User: The target is a response regulator transcription factor from Mucilaginibacter, possibly just one domain, and the binder is a nanobody.

Target: MNCFIIDDEPYSIDTLSSYIQETSSLTLVGSSSSAVDGMSKVLNAGDVDLVFLDVDMPTLSGIEIAKLLPQNISVIFCTAHARYAVKAFDVQAQDFLLKPVSFPRFLQAVNKVMASRHNVHQGNIDFQADALFINPGVKGKFVQITLHNILYIEGLKNYVLIHTNDGKNFITYLTMSEIQRSLTDKGFLRIHKSYIINKSKIVAIEGNTVKIEHDIDLPIGTTYREFFLQEITKFTLQSKRKN

Starting nanobody: QVQLVESGGGLVQAGGSLRLSCAASGRTSSIHDMGWFRQAPGKEREIVGAIELSDGNTYYADSVRGRVTISRDYAQNTVYLQMNSLKPEDTAVYYCAAITGIIIDGGYDREFYQYWGQGTQVTVSS

In silico complex, binder last:
Amino acid sequence: MNCFIIDDEPYSIDTLSSYIQETSSLTLVGSSSSAVDGMSKVLNAGDVDLVFLDVDMPTLSGIEIAKLLPQNISVIFCTAHARYAVKAFDVQAQDFLLKPVSFPRFLQAVNKVMASRHNVHQGNIDFQADALFINPGVKGKFVQITLHNILYIEGLKNYVLIHTNDGKNFITYLTMSEIQRSLTDKGFLRIHKSYIINKSKIVAIEGNTVKIEHDIDLPIGTTYREFFLQEITKFTLQSKRKN
Amino acid sequence: QVQLVESGGGLVQAGGSLRLSCAASGRTSSIHDMGWFRQAPGKEREIVGAIELSDGNTYYADSVRGRVTISRDYAQNTVYLQMNSLKPEDTAVYYCAAITGIIIDGGYDREFYQYWGQGTQVTVSS
């Protein structure tokens, strides 16, 4: 879901940008500290799905901007002033966030928008993506990672990298074994002491190398090869024209 | 790609001050965290401090606590390291570094930083 931020306070833009970056289903496509400039960019881009919109801005209020935006663009207000909640009802905003915005409240608002848009665009199947939830405890951050967005997971000496479709890497001190257990029966395979792959992202298998999306090649470890081949055979069609 | 360029290094007397700058260019909207590291001769590269760009929160290593300040200029994609009360043991090459990854847990380990500047020399004379 493509997001744009319009807020005249730099710290508000930075906070929301960080939250969007921590949410794998969202992509930040732009921001503006000017109400008029921001509205123009949103309208001209044509691909914005969601706008985080400050209400109290110079020259043009966020309420006025919300009235001018196409109905297919969802709006979440983000303001320091609770008195605007009544006016937000009048423009049918999806949610209203009081500054300072917490990540749980941000996530609640985003999930409400995603649920609303998913139901509108549902053709045949209501997909609910499985997710990996990581709570580090020390920093107090809750991180949600949609499993479908994960390309592969890489173990390093002191930490694990979770690589996603949009190039967002999630860095954690969890072990490869802990993550492997969390992904049991979720469509992931461990192929190396240092690699877990998403089966749905496999493009080709050539020798001892798995090719995944985005031209990424990963080696199959010697001790993992037999199990990997057994698992791959379960969903592989065999051409009978090759003997 | 992200490119980082440090400036502001030089020779300074003990007790003096320096302000280092790190200008980021390229795909800077993807940067989540920026940090300053230093490497003294014969030692490993160590963190000096870091700033999380989303909320402005800063971290400082104990060895420099109270003597340095990290700040940013949003308009210029620039991060600053203000160093005061400099000591001869602060002599090192200072590196700017950036992460495009999101740190879920852990500290400010150099292994997390993907992009590095070429470094700027700071020399503190006694």
């Amino acid at each position: 879901m493509n997001c744009f931020i319009i807020d005249d306070e730099p710290y508000s833009i930075d906070t929301l940008s960080s939250y969007i970056q921590e949410t794998s289903s969202l992509t930040l496509v732009g921001s503006s500290s000017s109400a008029v400039d921001g509205m123009s960019k949103v309208l001209n881009a044509g691909d914005v799905d969601l706008v985080f919109l400050d209400v109290d801005m110079p020259t043009l209020s966020g309420i006025e901007i919300a009235k001018l935006l196409p109905q297919n663009i969802s709006v979440i207000f983000c303001t320091a002033h609770a008195r605007y909640a009544v006016k937000a009802f009048d423009v049918q905003a999806q949610d209203f966030l009081l500054k300072p915005v917490s990540f749980p409240r941000f996530l609640q608002a985003v999930n409400k928008v995603m649920a609303s848009r998913h139901n509108v665009h549902q053709g045949n199947i209501d997909f609910q993506a499985d997710a990996l939830f990581i709570n580090p405890g020390v920093k107090g951050k809750f991180v949600q990672i949609t499993l479908h967005n994960i390309l592969y997971i890489e173990g390093l000496k002191n930490y694990v990298l979770i690589h996603t479709n949009d190039g967002k890497n999630f860095i954690t001190y969890l072990t490869m074994s802990e993550i492997q257990r969390s992904l049991t029966d979720k469509g992931f395979l461990r192929i190396h002491k240092s690699y877990i792959i998403n089966k749905s992202k496999i493009v080709a298998i050539e020798g001892n190398t798995v090719k995944i999306e985005h031209d990424i090649d990963l080696p199959i470890g010697t001790t993992y090869r037999e199990f990997f081949l057994q698992e791959i055979t379960k969903f592989t069609l065999q051409s009978k024209r090759k003997n | 790609q992200v490119q980082l360029v440090e400036s502001g290094g030089g020779l300074v007397q003990a007790g003096g001050s320096l302000r280092l700058s790190c200008a980021a260019s390229g795909r800077t909207s993807s940067i989540h965290d920026m940090g300053w590291f230093r490497q003294a001769p014969g030692k490993e590269r160590e963190i000096v401090g870091a700033i999380e760009l989303s909320d402005g929160n800063t971290y400082y290593a104990d060895s420099v606590r109270g003597r340095v300040t990290i700040s940013r200029d949003y308009a210029q994609n620039t991060v600053y390291l203000q160093m005061n009360s400099l000591k001869p043991e602060d002599t090192a090459v200072y590196y700017c570094a950036a992460i495009t990854g999101i740190i879920i847990d852990g500290g400010y380990d150099r292994e997390f930083y993907q992009y590095w500047g070429q470094g700027t020399q700071v020399t503190v004379s006694s």

Where is the site?

Expert: All structures and outcomes here are computational predictions, not experimental measurements. The site centres on the target strand from Lys168 to Thr172, with neighbouring strands and loops. Numbering runs sequentially along each chain, without an antibody scheme. In the nanobody's CDR3, Ile102 and Ile104 form backbone hydrogen bonds with that strand, and residues 105, 109, 111 and 112 engage its surroundings.

User: What does changing the binder's glycine 107 to lysine and glutamate 111 to arginine do?

Expert: This step ranks worse than the start, our parent sequence, and yields no reliable pose. Gly107 has no stable contact, but Glu111 hydrogen-bonds to the target's Asn158 and Tyr159, an arrangement arginine may disturb.

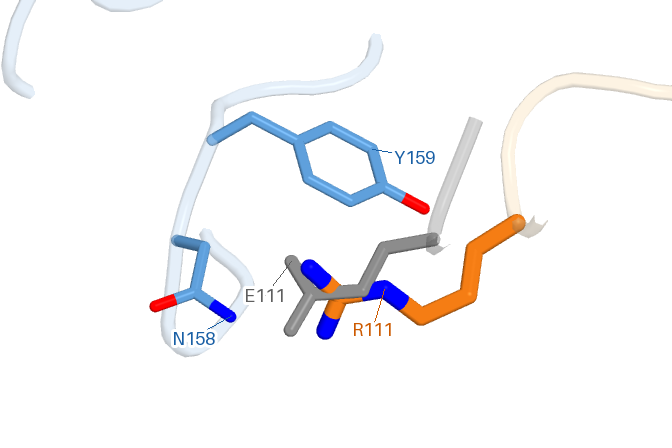
Glutamate 111 to arginine near Asn158 and Tyr159, with the old side chain gray, the new orange and target residues blue. Dashes in these pictures mark polar contacts in a single prediction; the text goes by what most predictions agree on, which may be fewer bonds.

User: And leucine 53 to tryptophan, tyrosine 108 to aspartate and glutamate 111 to arginine?

Expert: The calculation disfavors them, and the pose is uncertain. In the parent, Leu53 in CDR2 has no lasting contact and Tyr108 grazes the target's Lys139. Glu111 is again replaced, but no substitution can be singled out.

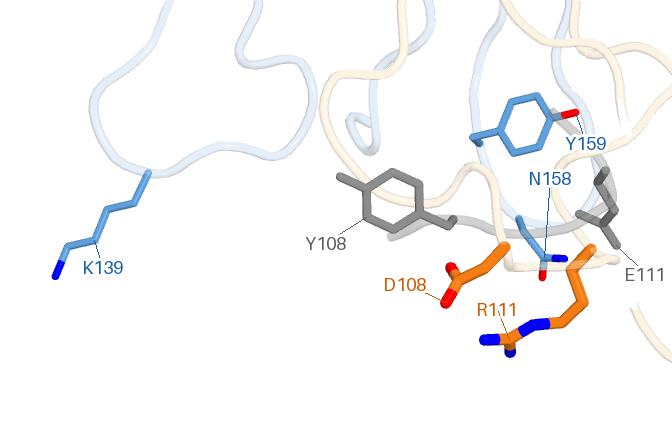
Glutamate 111 to arginine and tyrosine 108 to aspartate, with Lys139, Asn158 and Tyr159.

User: Methionine 34 to isoleucine, with glycine 107 and arginine 110 both to proline?

Expert: Predicted binding is reduced, with no dependable pose. None of the original residues holds the target steadily, so contacts don't explain this. Two prolines might overconstrain CDR3.

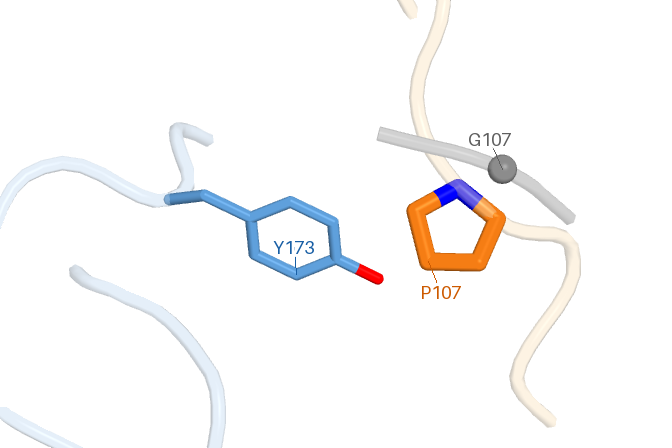
Glycine 107 to proline near Tyr173, overlaid on the parent's pose.

User: Serine 29 to asparagine, glycine 106 to isoleucine and tyrosine 108 to serine?

Expert: The modelled interface deteriorates, leaving the placement unclear. Ser29 in CDR1 has no stable contact. Gly106 brushes the target's Lys139 and Tyr173, where isoleucine could be too bulky, and Tyr108 has only its light touch to lose.

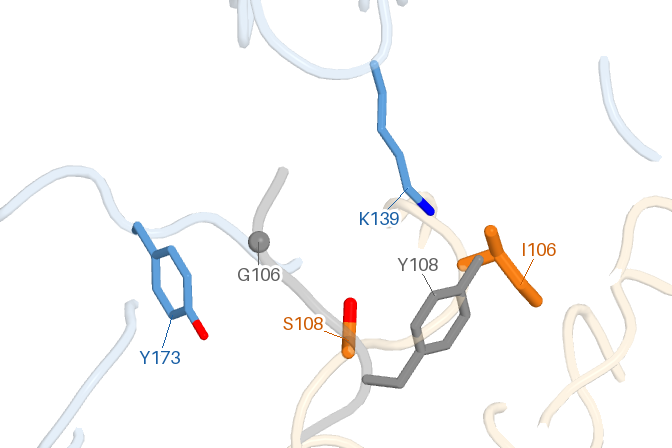
Glycine 106 to isoleucine and tyrosine 108 to serine beside Lys139 and Tyr173, overlaid on the parent's pose.

User: Glycine 101 to proline, aspartate 105 to threonine and glutamate 111 to arginine?

Expert: The set is predicted to destabilize the complex, and no convincing pose emerges. Gly101 only skims the target strand, but Asp105 hydrogen-bonds to the target's Thr172 and Tyr173 backbone. Shorter, uncharged threonine may not reproduce those bonds, and Glu111's are also at risk.

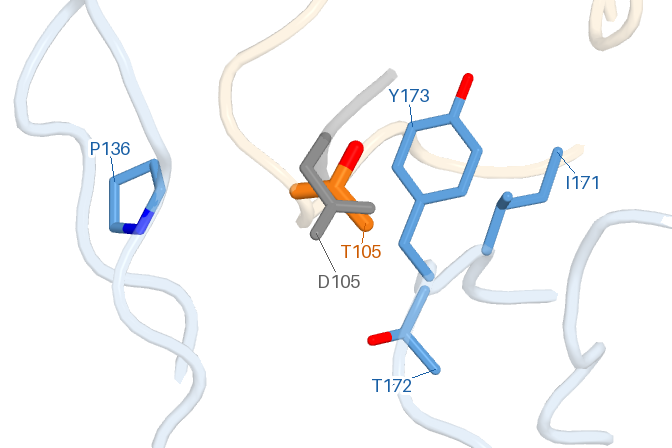
Aspartate 105 to threonine among Pro136, Thr172 and Tyr173.

User: Glutamate 52 to glutamine, leucine 53 to asparagine and isoleucine 104 to phenylalanine?

Expert: This ranks worse, without a trustworthy pose. The two CDR2 residues offer little beyond Glu52 grazing the target's Lys141. Ile104, however, nestles among the target's Ile134, Pro136, Val143 and Phe170, a hydrophobic pocket that may not accommodate a ring.

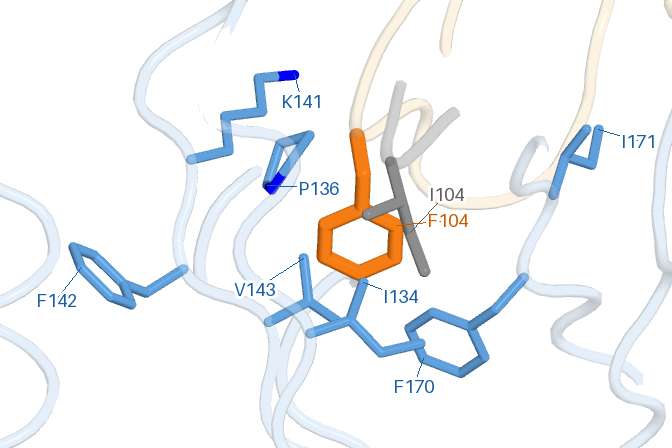
Isoleucine 104 to phenylalanine among Ile134, Pro136, Val143 and Phe170, overlaid on the parent's pose.

User: Isoleucine 99 to threonine, glycine 101 to tyrosine and glutamate 111 to arginine?

Expert: The modelled interface improves, making this the new parent sequence. The pose shifts, and Tyr101 lies against the target's Leu161 and Ile171, covering hydrophobic surface that glycine cannot. Thr99 gives up a faint contact with Ile171. Arg111 loses glutamate's hydrogen bonds but still rests on the target's Tyr159. Since arginine also appears in three disfavored variants, tyrosine is the likelier contributor, though it is not isolated.

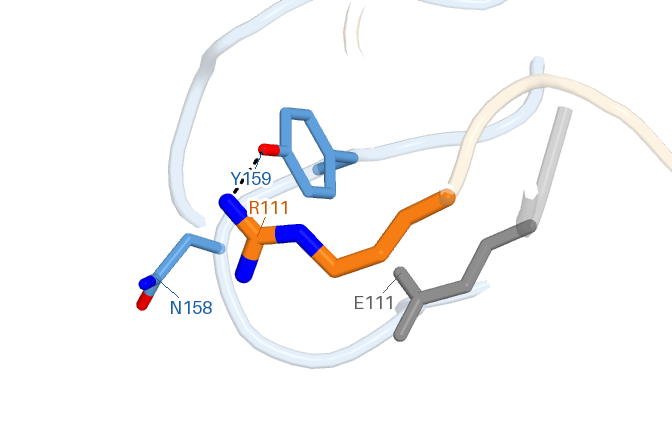
Glutamate 111 to arginine beside Asn158 and Tyr159.

User: Asparagine 57 to glutamate and phenylalanine 112 to isoleucine?

Expert: Predicted binding is essentially unchanged, so the parent stays. Glu57 just reaches the target's Lys139. Ile112 meets the target's Tyr159 and Ile171 as phenylalanine does, suggesting that an aromatic ring is optional here.

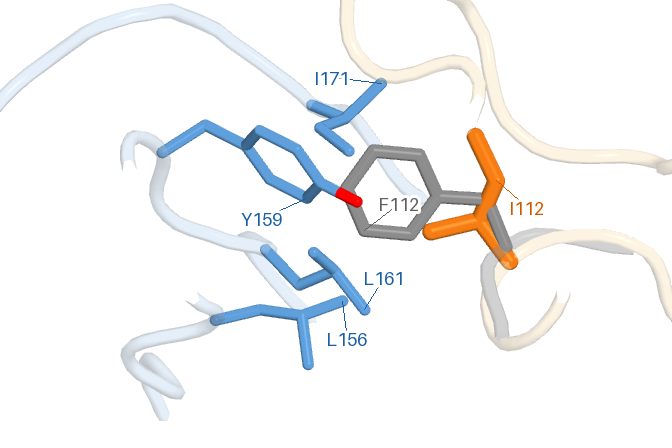
Phenylalanine 112 to isoleucine near Tyr159 and Ile171, with the parent overlaid on the new pose.

User: Leucine 53 to tryptophan and tyrosine 108 to aspartate, on the current parent?

Expert: The pair is favored by the calculation and carried forward. Asp108 forms a salt bridge with the target's Lys139, where tyrosine has no steady partner, while position 53 still lacks one. The binder's Ile104 gains a backbone hydrogen bond to Lys141, and its Asp105 leaves Pro136. Charge pairing plausibly helps, but the same substitutions belong to a disfavored step earlier, so context appears to matter.

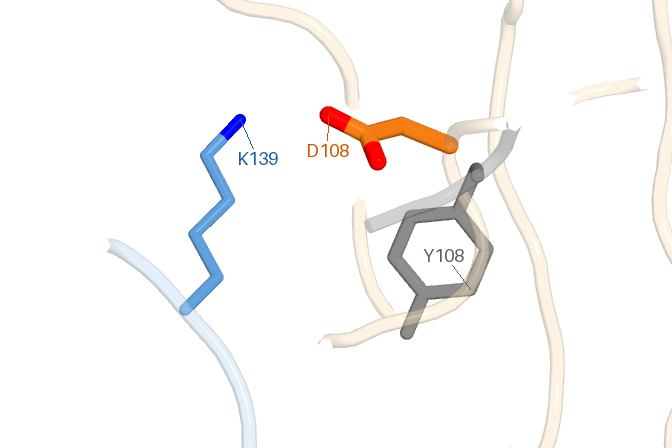
Tyrosine 108 to aspartate beside Lys139.

User: Histidine 32 to asparagine and methionine 34 to valine?

Expert: This ranks about the same and is not kept. Neither CDR1 position engages the target steadily before or after.

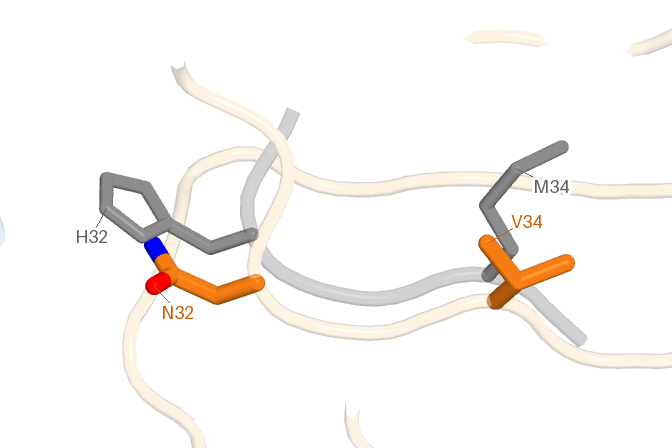
Histidine 32 to asparagine and methionine 34 to valine, with no target residue close enough to draw.

User: Isoleucine 102 to phenylalanine, aspartate 109 to glutamate and arginine 111 to lysine?

Expert: Predicted binding is sharply reduced. Each residue keeps its target partners: Phe102 the strand around Lys168 and Phe170, Glu109 Tyr173, and Lys111 Tyr159. Yet Asp108's salt bridge and Ile104's bond to Lys141 disappear, so the altered side chains may displace the loop.

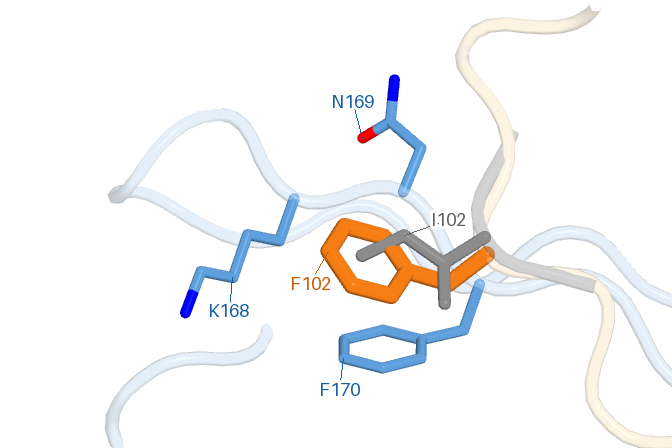
Isoleucine 102 to phenylalanine beside Lys168, Asn169 and Phe170.

User: Tyrosine 101 to glycine and arginine 111 to glutamate?

Expert: These reversions rank far worse, and the pose becomes unreliable. Glycine removes the ring covering the target's Leu161 and Ile171, and glutamate replaces the arginine lying on Tyr159. At least one of the two evidently matters to this parent.

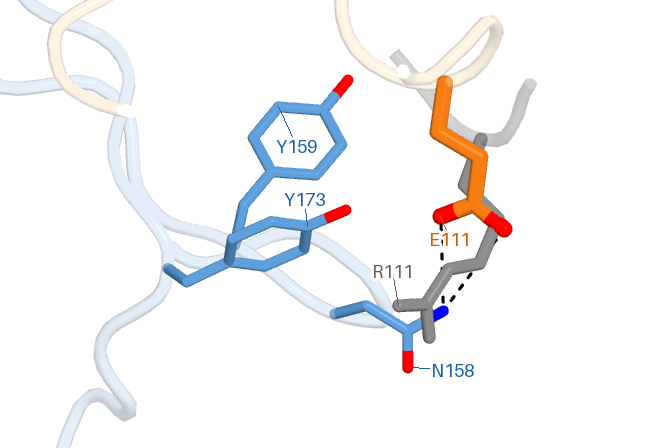
Arginine 111 to glutamate near Asn158, Tyr159 and Tyr173.

User: Methionine 34 to valine, glycine 107 to lysine and arginine 110 to proline?

Expert: Together they are predicted to stabilize the complex, giving a new parent sequence. Contacts don't explain why: none of these positions holds the target before or after, and the binder loses Glu52's salt bridge and Ile104's hydrogen bond to Lys141, plus Asp105's bond to Thr172. Proline and the removal of a glycine might stiffen CDR3 usefully in this background.

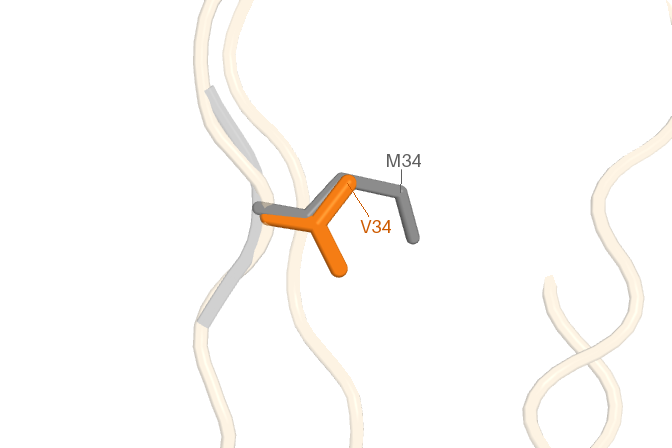
Methionine 34 to valine, with the parent overlaid on the new pose and no target residue close enough to draw.

User: Tyrosine 101 to isoleucine and isoleucine 102 to methionine?

Expert: The modelled interface deteriorates severely, with no credible pose. Tyr101 spans the target's Leu161, Asn169 and Ile171, which smaller isoleucine may fail to cover. Flexible methionine may also support strand pairing less well than β-branched Ile102.

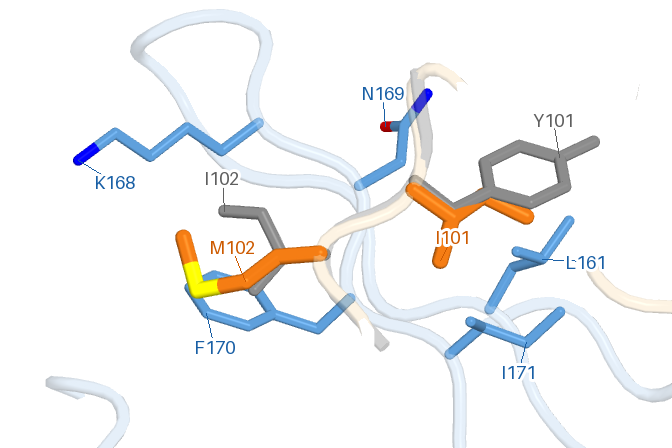
Tyrosine 101 to isoleucine and isoleucine 102 to methionine near Leu161, Phe170 and Ile171, overlaid on the parent's pose.

User: Which design is best overall?

Expert: The parent carrying Val34, Trp53, Thr99, Tyr101, Lys107, Asp108, Pro110 and Arg111. It ranks far better than the start, with moderate confidence in its predicted interface.

Final nanobody: QVQLVESGGGLVQAGGSLRLSCAASGRTSSIHDVGWFRQAPGKEREIVGAIEWSDGNTYYADSVRGRVTISRDYAQNTVYLQMNSLKPEDTAVYYCAATTYIIIDGKDDPRFYQYWGQGTQVTVSS

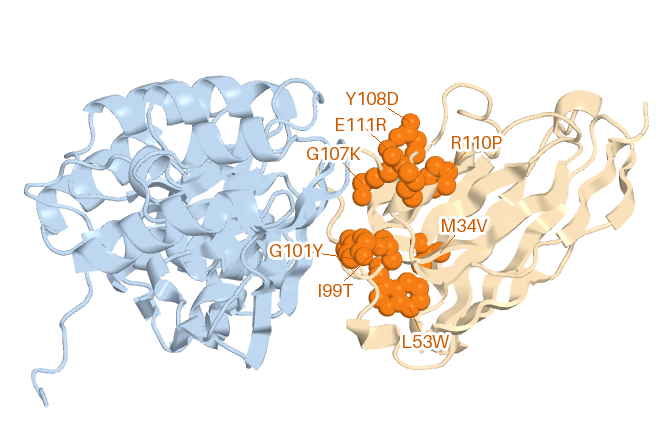
The final complex, with the target pale blue, the binder pale orange and side chains that differ from the start as orange spheres.

User: What does this target want from a binder?

Expert: The predictions favor a CDR3 that pairs its backbone with the target's Asn169 and Ile171, with isoleucines at 102 and 104 against Phe170 and the adjoining pocket. They favor tyrosine at 101 over Leu161 and Ile171, aspartates at 105 and 109 beside Tyr173, and arginine at 111 with a hydrophobic residue at 112 against Tyr159. Asp108 may help through Lys139, though that pairing is not among the final design's main contacts.

The changes to avoid are shrinking Tyr101 and replacing Ile102 or Ile104, especially with aromatics. Every step combines substitutions, so these preferences for individual positions remain inferences.